# Design review: a minibinder against an archaeal response regulatory domain

A loop lysine lying near a cluster of aspartates was the most distinctive residue of this site on an archaeal response regulatory domain-containing protein. Every structure and change in binding described here was computed, not measured in the lab.

Target sequence: MTDEKKTILVVDDEPDIVALTSKFLKLGDFNTITCSNGKEALKIIEERHDEIALILLDIMMPGKSGWEILEEIKSNEEYNDIYVILFTVKSFNEDIQKGKKLGADGYLTKPFSGKDLLKYVEKVLGEK

Starting minibinder, 63 residues: MSKDEIRFYFLVTKLKKNIKKMDPDELFYYLYDILKLARRIGSDKAKKLARELKEKVLRKLSQ

Computed backbone of the complex, before any changes:
């Protein structure tokens, strides 16, 4: 169990951000699944939630917002084991409070480094 | 220039000057914001610069 790589779903509508984030997670010994929109993310979760330990979710996606996705994930008891970390562009009290109210497990706010990303993901996964 | 453009070009300049000396954490730090800002700016110039830097950083991270 401790030797098995955890799988992280990376959700961001910007392909370059997905590529960068996935690359760093793989350097940290995680498996990744990537997608570029909320509809795709929810379909992946529905079909593969048993594989997913954590979701990195961009809240500023066009269309179905990251907030709507967080709400759908956290309202479904089948997904209770999945952690959700929110990406925010400028994370201030408003975004953090909204995320807490909706059940997010963590927040990555700028500025952060690739090391910060890996440490925070490991921390969130270790807390439960 | 807008606030986003001012910050974007500042980060681009820092990354270009220091890319060979930066470790993976620093590369992520600068490139993440560059990519996000380029999208918000939306100009062809900003997108092209960000894409070129992304390719350089990803190649360096693969070495």
């Amino acid at each position: 169990m401790t030797d098995e790589k955890k799988t992280i779903l990376v959700v961001d509508d910007e392909p370059d951000i997905v590529a960068l984030t996935s690359k760093f997670l793989k350097l940290g010994d995680f498996n990744t699944i990537t997608c570029s929109n909320g509809k795709e993310a929810l379909k992946i979760i529905e079909e593969r939630h048993d594989e997913i330990a954590l979701i990195l979710l961009d809240i500023m996606m066009p269309g179905k917002s990251g907030w709507e996705i967080l709400e759908e994930i956290k309202s479904n008891e089948e997904y209770n084991d999945i952690y959700v970390i929110l990406f925010t562009v400028k994370s201030f009290n408003e975004d953090i409070q909204k995320g807490k109210k909706l059940g997010a497990d963590g927040y990555l706010t700028k500025p952060f480094s690739g090391k910060d990303l890996l440490k925070y993901v490991e921390k969130v996964l270790g807390e439960k | 220039m807008s606030k986003d453009e001012i910050r974007f070009y500042f980060l681009v300049t820092k990354l270009k000057k220091n890319i060979k000396k930066m470790d993976p954490d620093e590369l992520f730090y600068y490139l993440y914001d560059i990519l996000k800002l380029a999208r918000r700016i939306g100009s062809d110039k900003a997108k092209k610069l960000a894409r070129e830097l992304k390719e350089k950083v990803l190649r360096k991270l693969s070495q």

Each variant was made from, and compared with, the baseline, meaning the best design up to that point.

## 1. D25S

Binder Asp25, in helix 2, became serine. Its earlier contacts were unknown because the starting design could not be placed reliably. Predicted affinity improved, and D25S entered the baseline. Ser25 hydrogen-bonded to target Ser113 and the backbone of Gly114 and Lys115, suggesting that a small hydroxyl suited this approach to the start of a target helix.

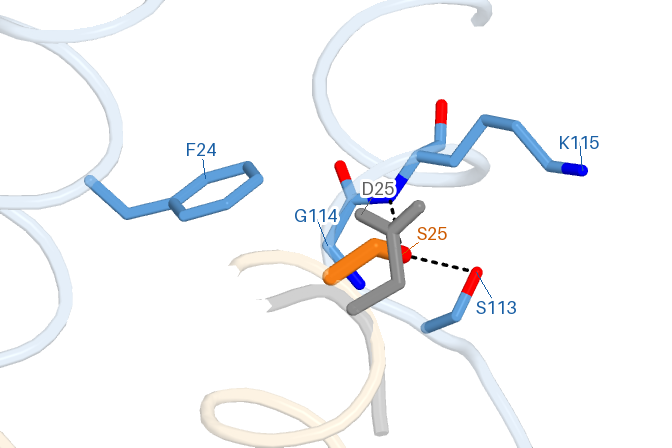
D25S near target Ser113, Gly114 and Lys115, with the old side chain gray, the new one orange and target residues blue. Throughout, dashed lines are the polar contacts of just the one model drawn; the description keeps to bonds found in a majority of the models.

## 2. F28W

Tryptophan replaced binder Phe28, which reached from helix 2 to target Leu20, Thr21, Phe24, Phe112, Gly114 and Leu117. The modelled interface was far worse than the baseline's, and the swap was dropped. No dependable pose remained, perhaps because the larger ring overfilled this mostly hydrophobic pocket.

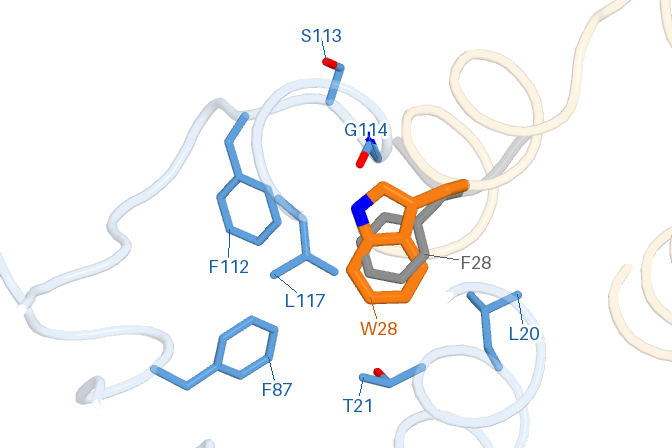
F28W with target Leu20, Phe112 and Leu117.

## 3. L61Q

Binder Leu61, in helix 3, lay against target Lys23 and Leu27 and was swapped for glutamine. The predicted outcome was a loss of affinity, so leucine stayed. The binder's placement became uncertain; a polar amide probably covered these aliphatic surfaces less well.

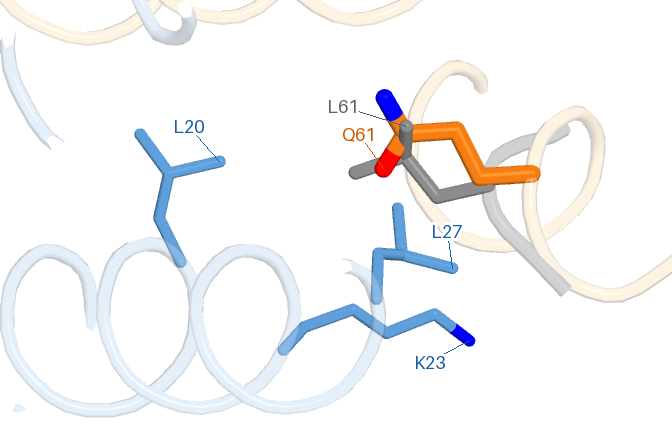
L61Q with target Leu20, Lys23 and Leu27.

## 4. P24L

Leucine replaced binder Pro24, which touched target Phe24 from helix 2. Were P24L adopted, the target was expected to be held more weakly, so proline remained. No reliable complex emerged. Proline's compact, rigid ring may have fitted the contact or helped shape the helix.

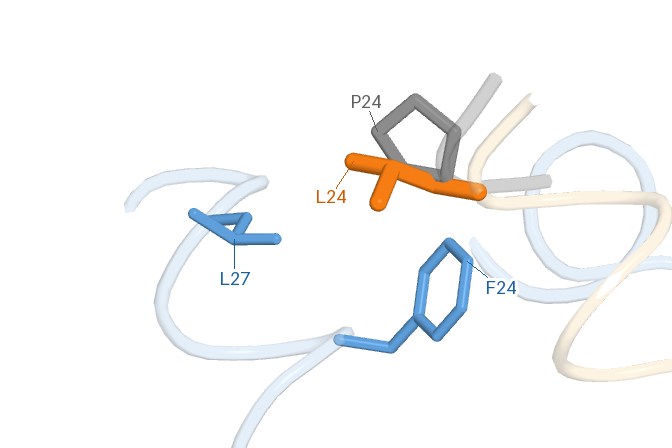
P24L with target Phe24 and Leu27.

## 5. L58E

Binder Leu58, resting on target Leu20 and Lys23 from helix 3, became glutamate. With L58E, predicted binding weakened, and the baseline stood. The pose was unresolved. Placing a charge against target Leu20 plausibly cost more than any attraction to Lys23 repaid.

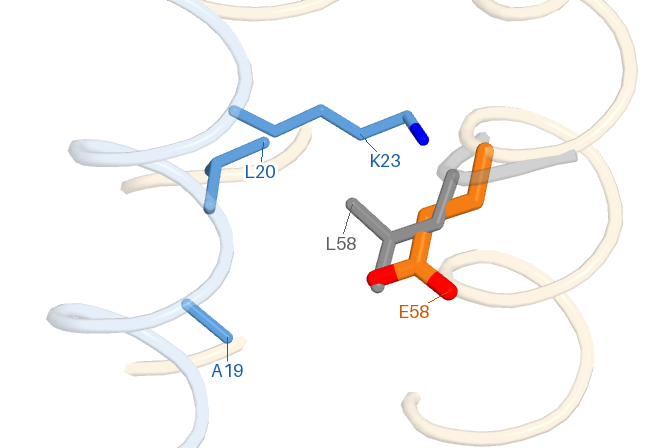
L58E with target Ala19, Leu20 and Lys23.

## 6. S25L

Leucine replaced binder Ser25, the hydrogen-bond partner of target Ser113, Gly114 and Lys115. The modelled association seemed to deteriorate sharply, and serine was kept. The variant had no trustworthy placement, probably because leucine removed the hydroxyl and added bulk close to the target backbone.

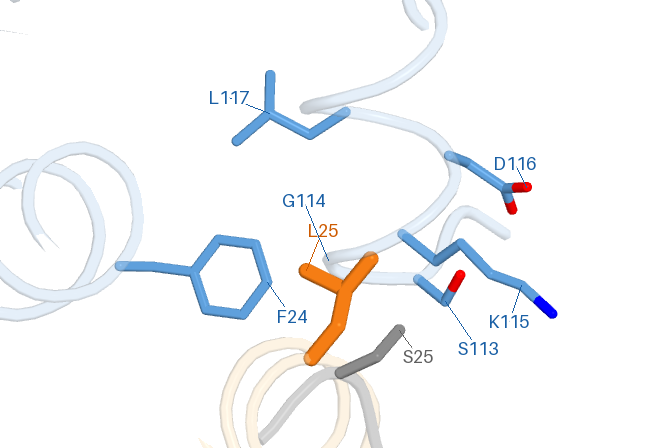
S25L laid onto the earlier design's pose, with target Ser113, Gly114 and Lys115.

## 7. F28A

Binder Phe28, in the pocket around target Leu20, Phe24 and Phe112, was cut back to alanine. Predicted affinity was about unchanged, and the baseline kept phenylalanine. The binder took a different pose, in which Ala28 only grazed target Ile17 and Leu20. The tie therefore did not show that the ring was dispensable in the original arrangement.

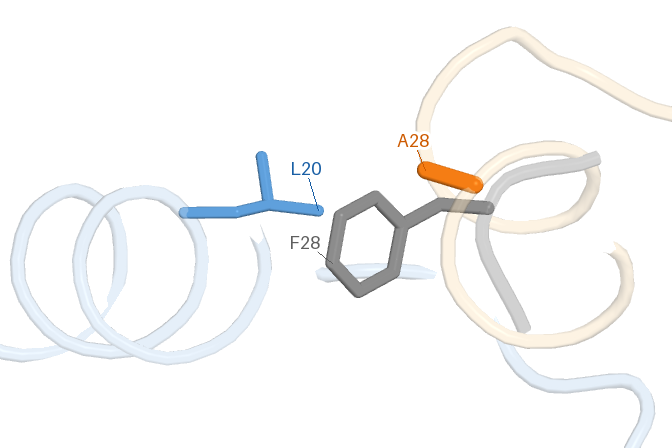
F28A near target Leu20, with the old binder laid onto the new pose.

## 8. P24V/S25W

Binder Pro24, against target Phe24, became valine, while Ser25, bonded to target Ser113 through Lys115, became tryptophan. The computed interface was much poorer than the baseline's, and neither swap was kept. No convincing pose was found. Crowding at position 25 would agree with S25L, but the two effects could not be separated.

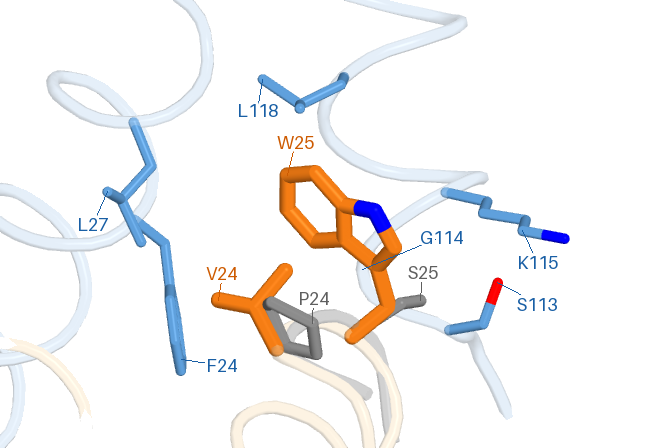
P24V/S25W with target Phe24, Ser113, Gly114 and Lys115.

## 9. S62L

Binder Ser62, near the end of helix 3, hydrogen-bonded to target Lys23 and was changed to leucine. The prediction was a loss of affinity, leaving the baseline as it was. The new contacts were uncertain, but leucine's side chain could not hydrogen-bond, which may explain the loss.

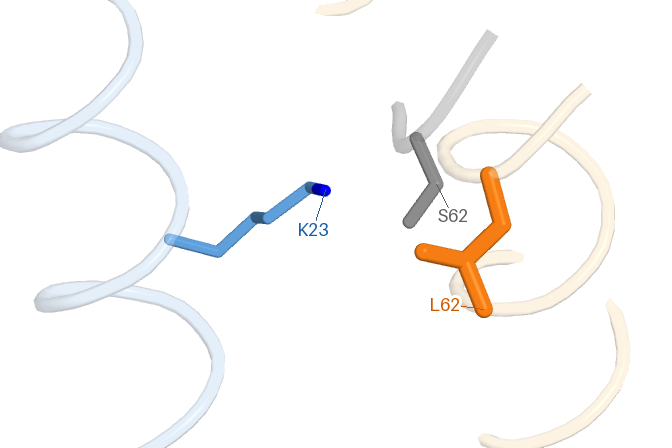
S62L with target Lys23.

## 10. K54Q

Glutamine replaced binder Lys54, a helix 3 residue that lay against target Asp16 and formed a salt bridge with it. Adopting K54Q was predicted to loosen the hold on the target, so it was set aside. The binder lacked a clear pose. Glutamine perhaps gave up the charge pair without offering enough packing in return.

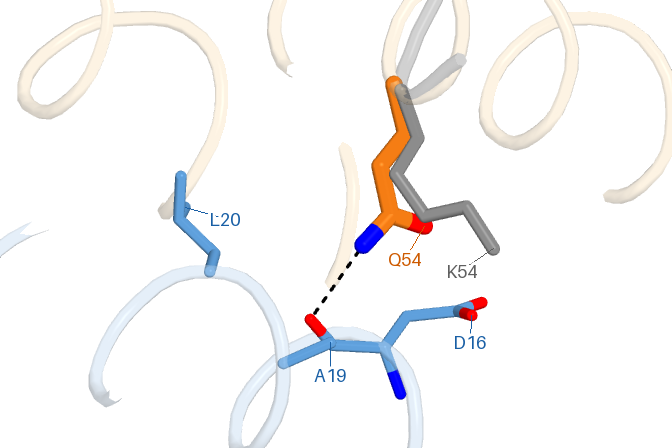
K54Q with target Asp16, Ala19 and Leu20.

## 11. K54D

The same binder Lys54, paired with target Asp16, became aspartate. With K54D, computed binding weakened, and lysine again stayed. Placement was unreliable; a short acidic side chain would probably pack little and repel Asp16.

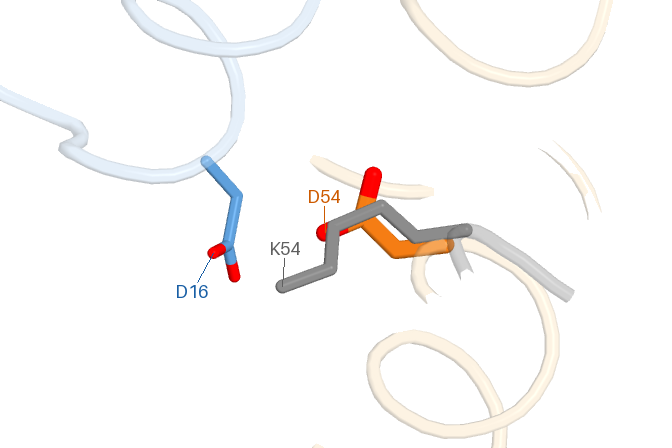
K54D with target Asp16.

## 12. S62I

Isoleucine replaced binder Ser62, the hydrogen-bond partner of target Lys23. The predicted association seemed to worsen, and the swap was discarded. As with leucine, no firm pose emerged, which suggested a preference for a small polar residue here.

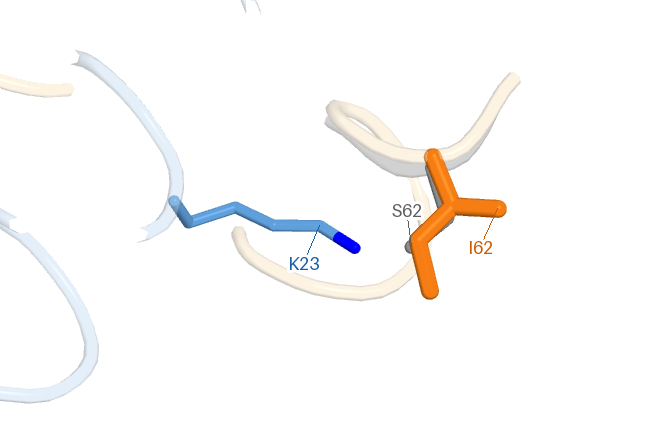
S62I with target Lys23.

## 13. K36D

Binder Lys36, in helix 2, became aspartate. The lysine had formed salt bridges with target Asp12 and Asp58 and touched Ile17. Predicted affinity improved, and K36D joined D25S in the baseline.

Asp36 formed a salt bridge with target Lys110, while binder Asp33 lost its own bridge to that lysine. Binder Tyr32 and Leu35 gained contact with target Leu20, and Phe28 gained target Ser113 but left Thr21. Binder Ser25 also lost its hydrogen bond to Ser113. The benefit may have come from a better-placed partner for Lys110, from the adjusted seating of helix 2, or from both.

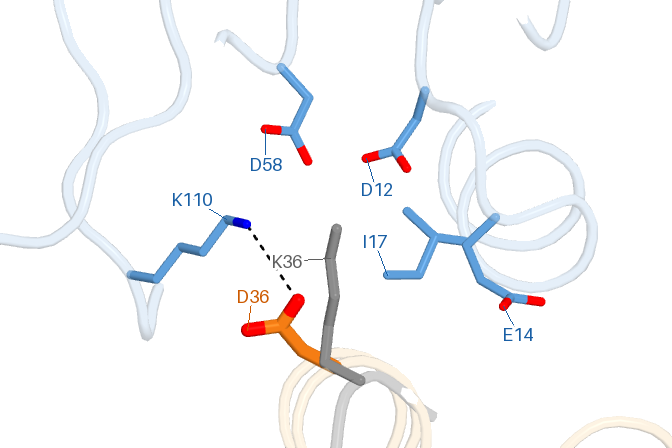
K36D with target Asp12, Asp58 and Lys110.

## 14. D36L

Leucine replaced binder Asp36, now paired with target Lys110. The modelled interface was likely worse than the baseline's, so aspartate stayed. Leu36 still touched Lys110 but could not complement its charge. Binder Leu35 lost contact with target Leu20, and binder Arg39 lost its bridge to Asp12 and its contact with Glu14. The acid therefore seemed to help position its neighbours too.

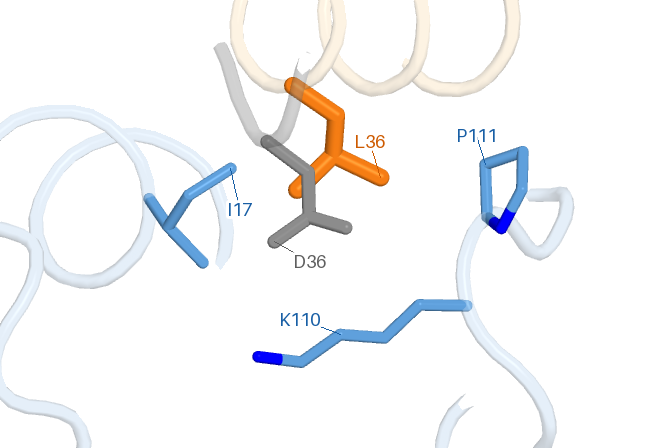
D36L with target Ile17, Lys110 and Pro111.

## 15. L31Y/R39V

In binder helix 2, Leu31 became tyrosine and Arg39 became valine. Leu31 had touched target Leu20; Arg39 had bridged target Asp12, Asp13 and Asp58 and leaned on Glu14, close to the like-charged Lys110. The predicted outcome was reduced affinity, and neither swap was carried forward.

Tyr31 still met Leu20 and Val39 still met Glu14, but the arginine's salt bridges vanished, and binder Leu35 left Leu20. Losing the charge pairs was a plausible cause, although neither swap was tested alone.

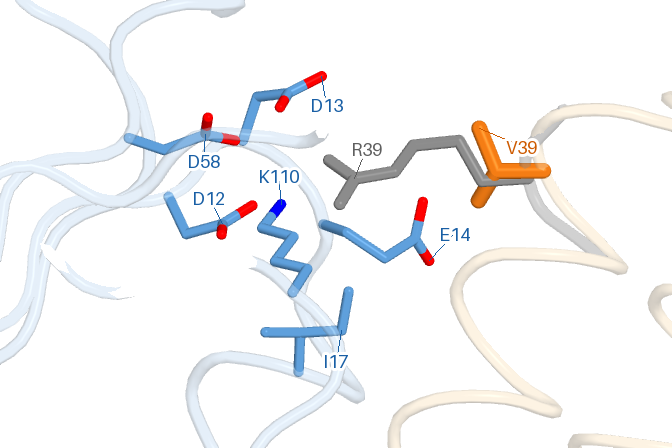
R39V with target Asp12, Asp13, Glu14 and Asp58.

## 16. K54Y/L58M

In binder helix 3, Lys54, paired with target Asp16, became tyrosine, and Leu58, against target Leu20 and Lys23, became methionine. With both adopted, the target was expected to be held far more tightly, and the pair entered the baseline.

Tyr54 lay against Asp16, Met58 retained Leu20 and Lys23, and both reached target Ala19. Binder Arg51 gained packing against Asp16, while binder Leu35 and Leu61 lost Leu20 and Leu27, respectively. Broader coverage of this target helix probably outweighed the lost lysine salt bridge, but neither swap could be credited alone.

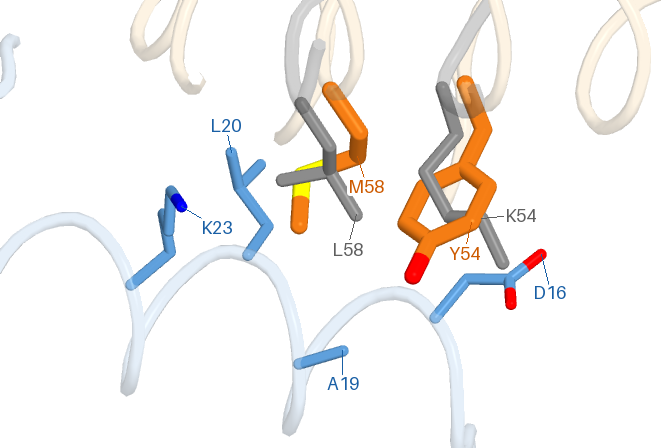
K54Y/L58M with target Asp16, Ala19, Leu20 and Lys23.

## What this target wants from a binder

The best design carried D25S/K36D/K54Y/L58M. It had a confidently modelled interface and was predicted to bind far better than the start.

Final sequence: MSKDEIRFYFLVTKLKKNIKKMDPSELFYYLYDILDLARRIGSDKAKKLARELYEKVMRKLSQ

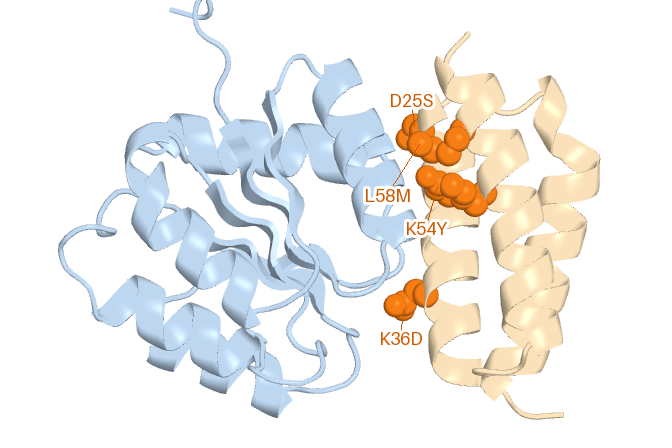
The whole final complex, with the target pale blue, the binder pale orange and the D25S/K36D/K54Y/L58M side chains as orange spheres.

Along binder helix 2, the predictions favored proline at 24, a small hydrogen-bonding residue at 25 against target Gly114 and Lys115, and an acid at 36 for target Lys110. Binder Phe28 occupied the hydrophobic pocket, although alanine tied in another pose, and the untested Tyr29 and Tyr32 covered the loop around target Phe112. Binder Arg39 matched the aspartate cluster, though it was tested only in a double swap.

Along helix 3, they favored Tyr54 and Met58 together over target Asp16, Ala19, Leu20 and Lys23, with a hydrophobic residue at 61 and a small polar one at 62 beside Lys23.

The largest predicted losses came with added bulk at binder position 25 or 28. The predictions also argued against acids at 54 or 58, glutamine at 54 or 61, leucine at 24 or 36, and branched hydrophobic side chains at 62.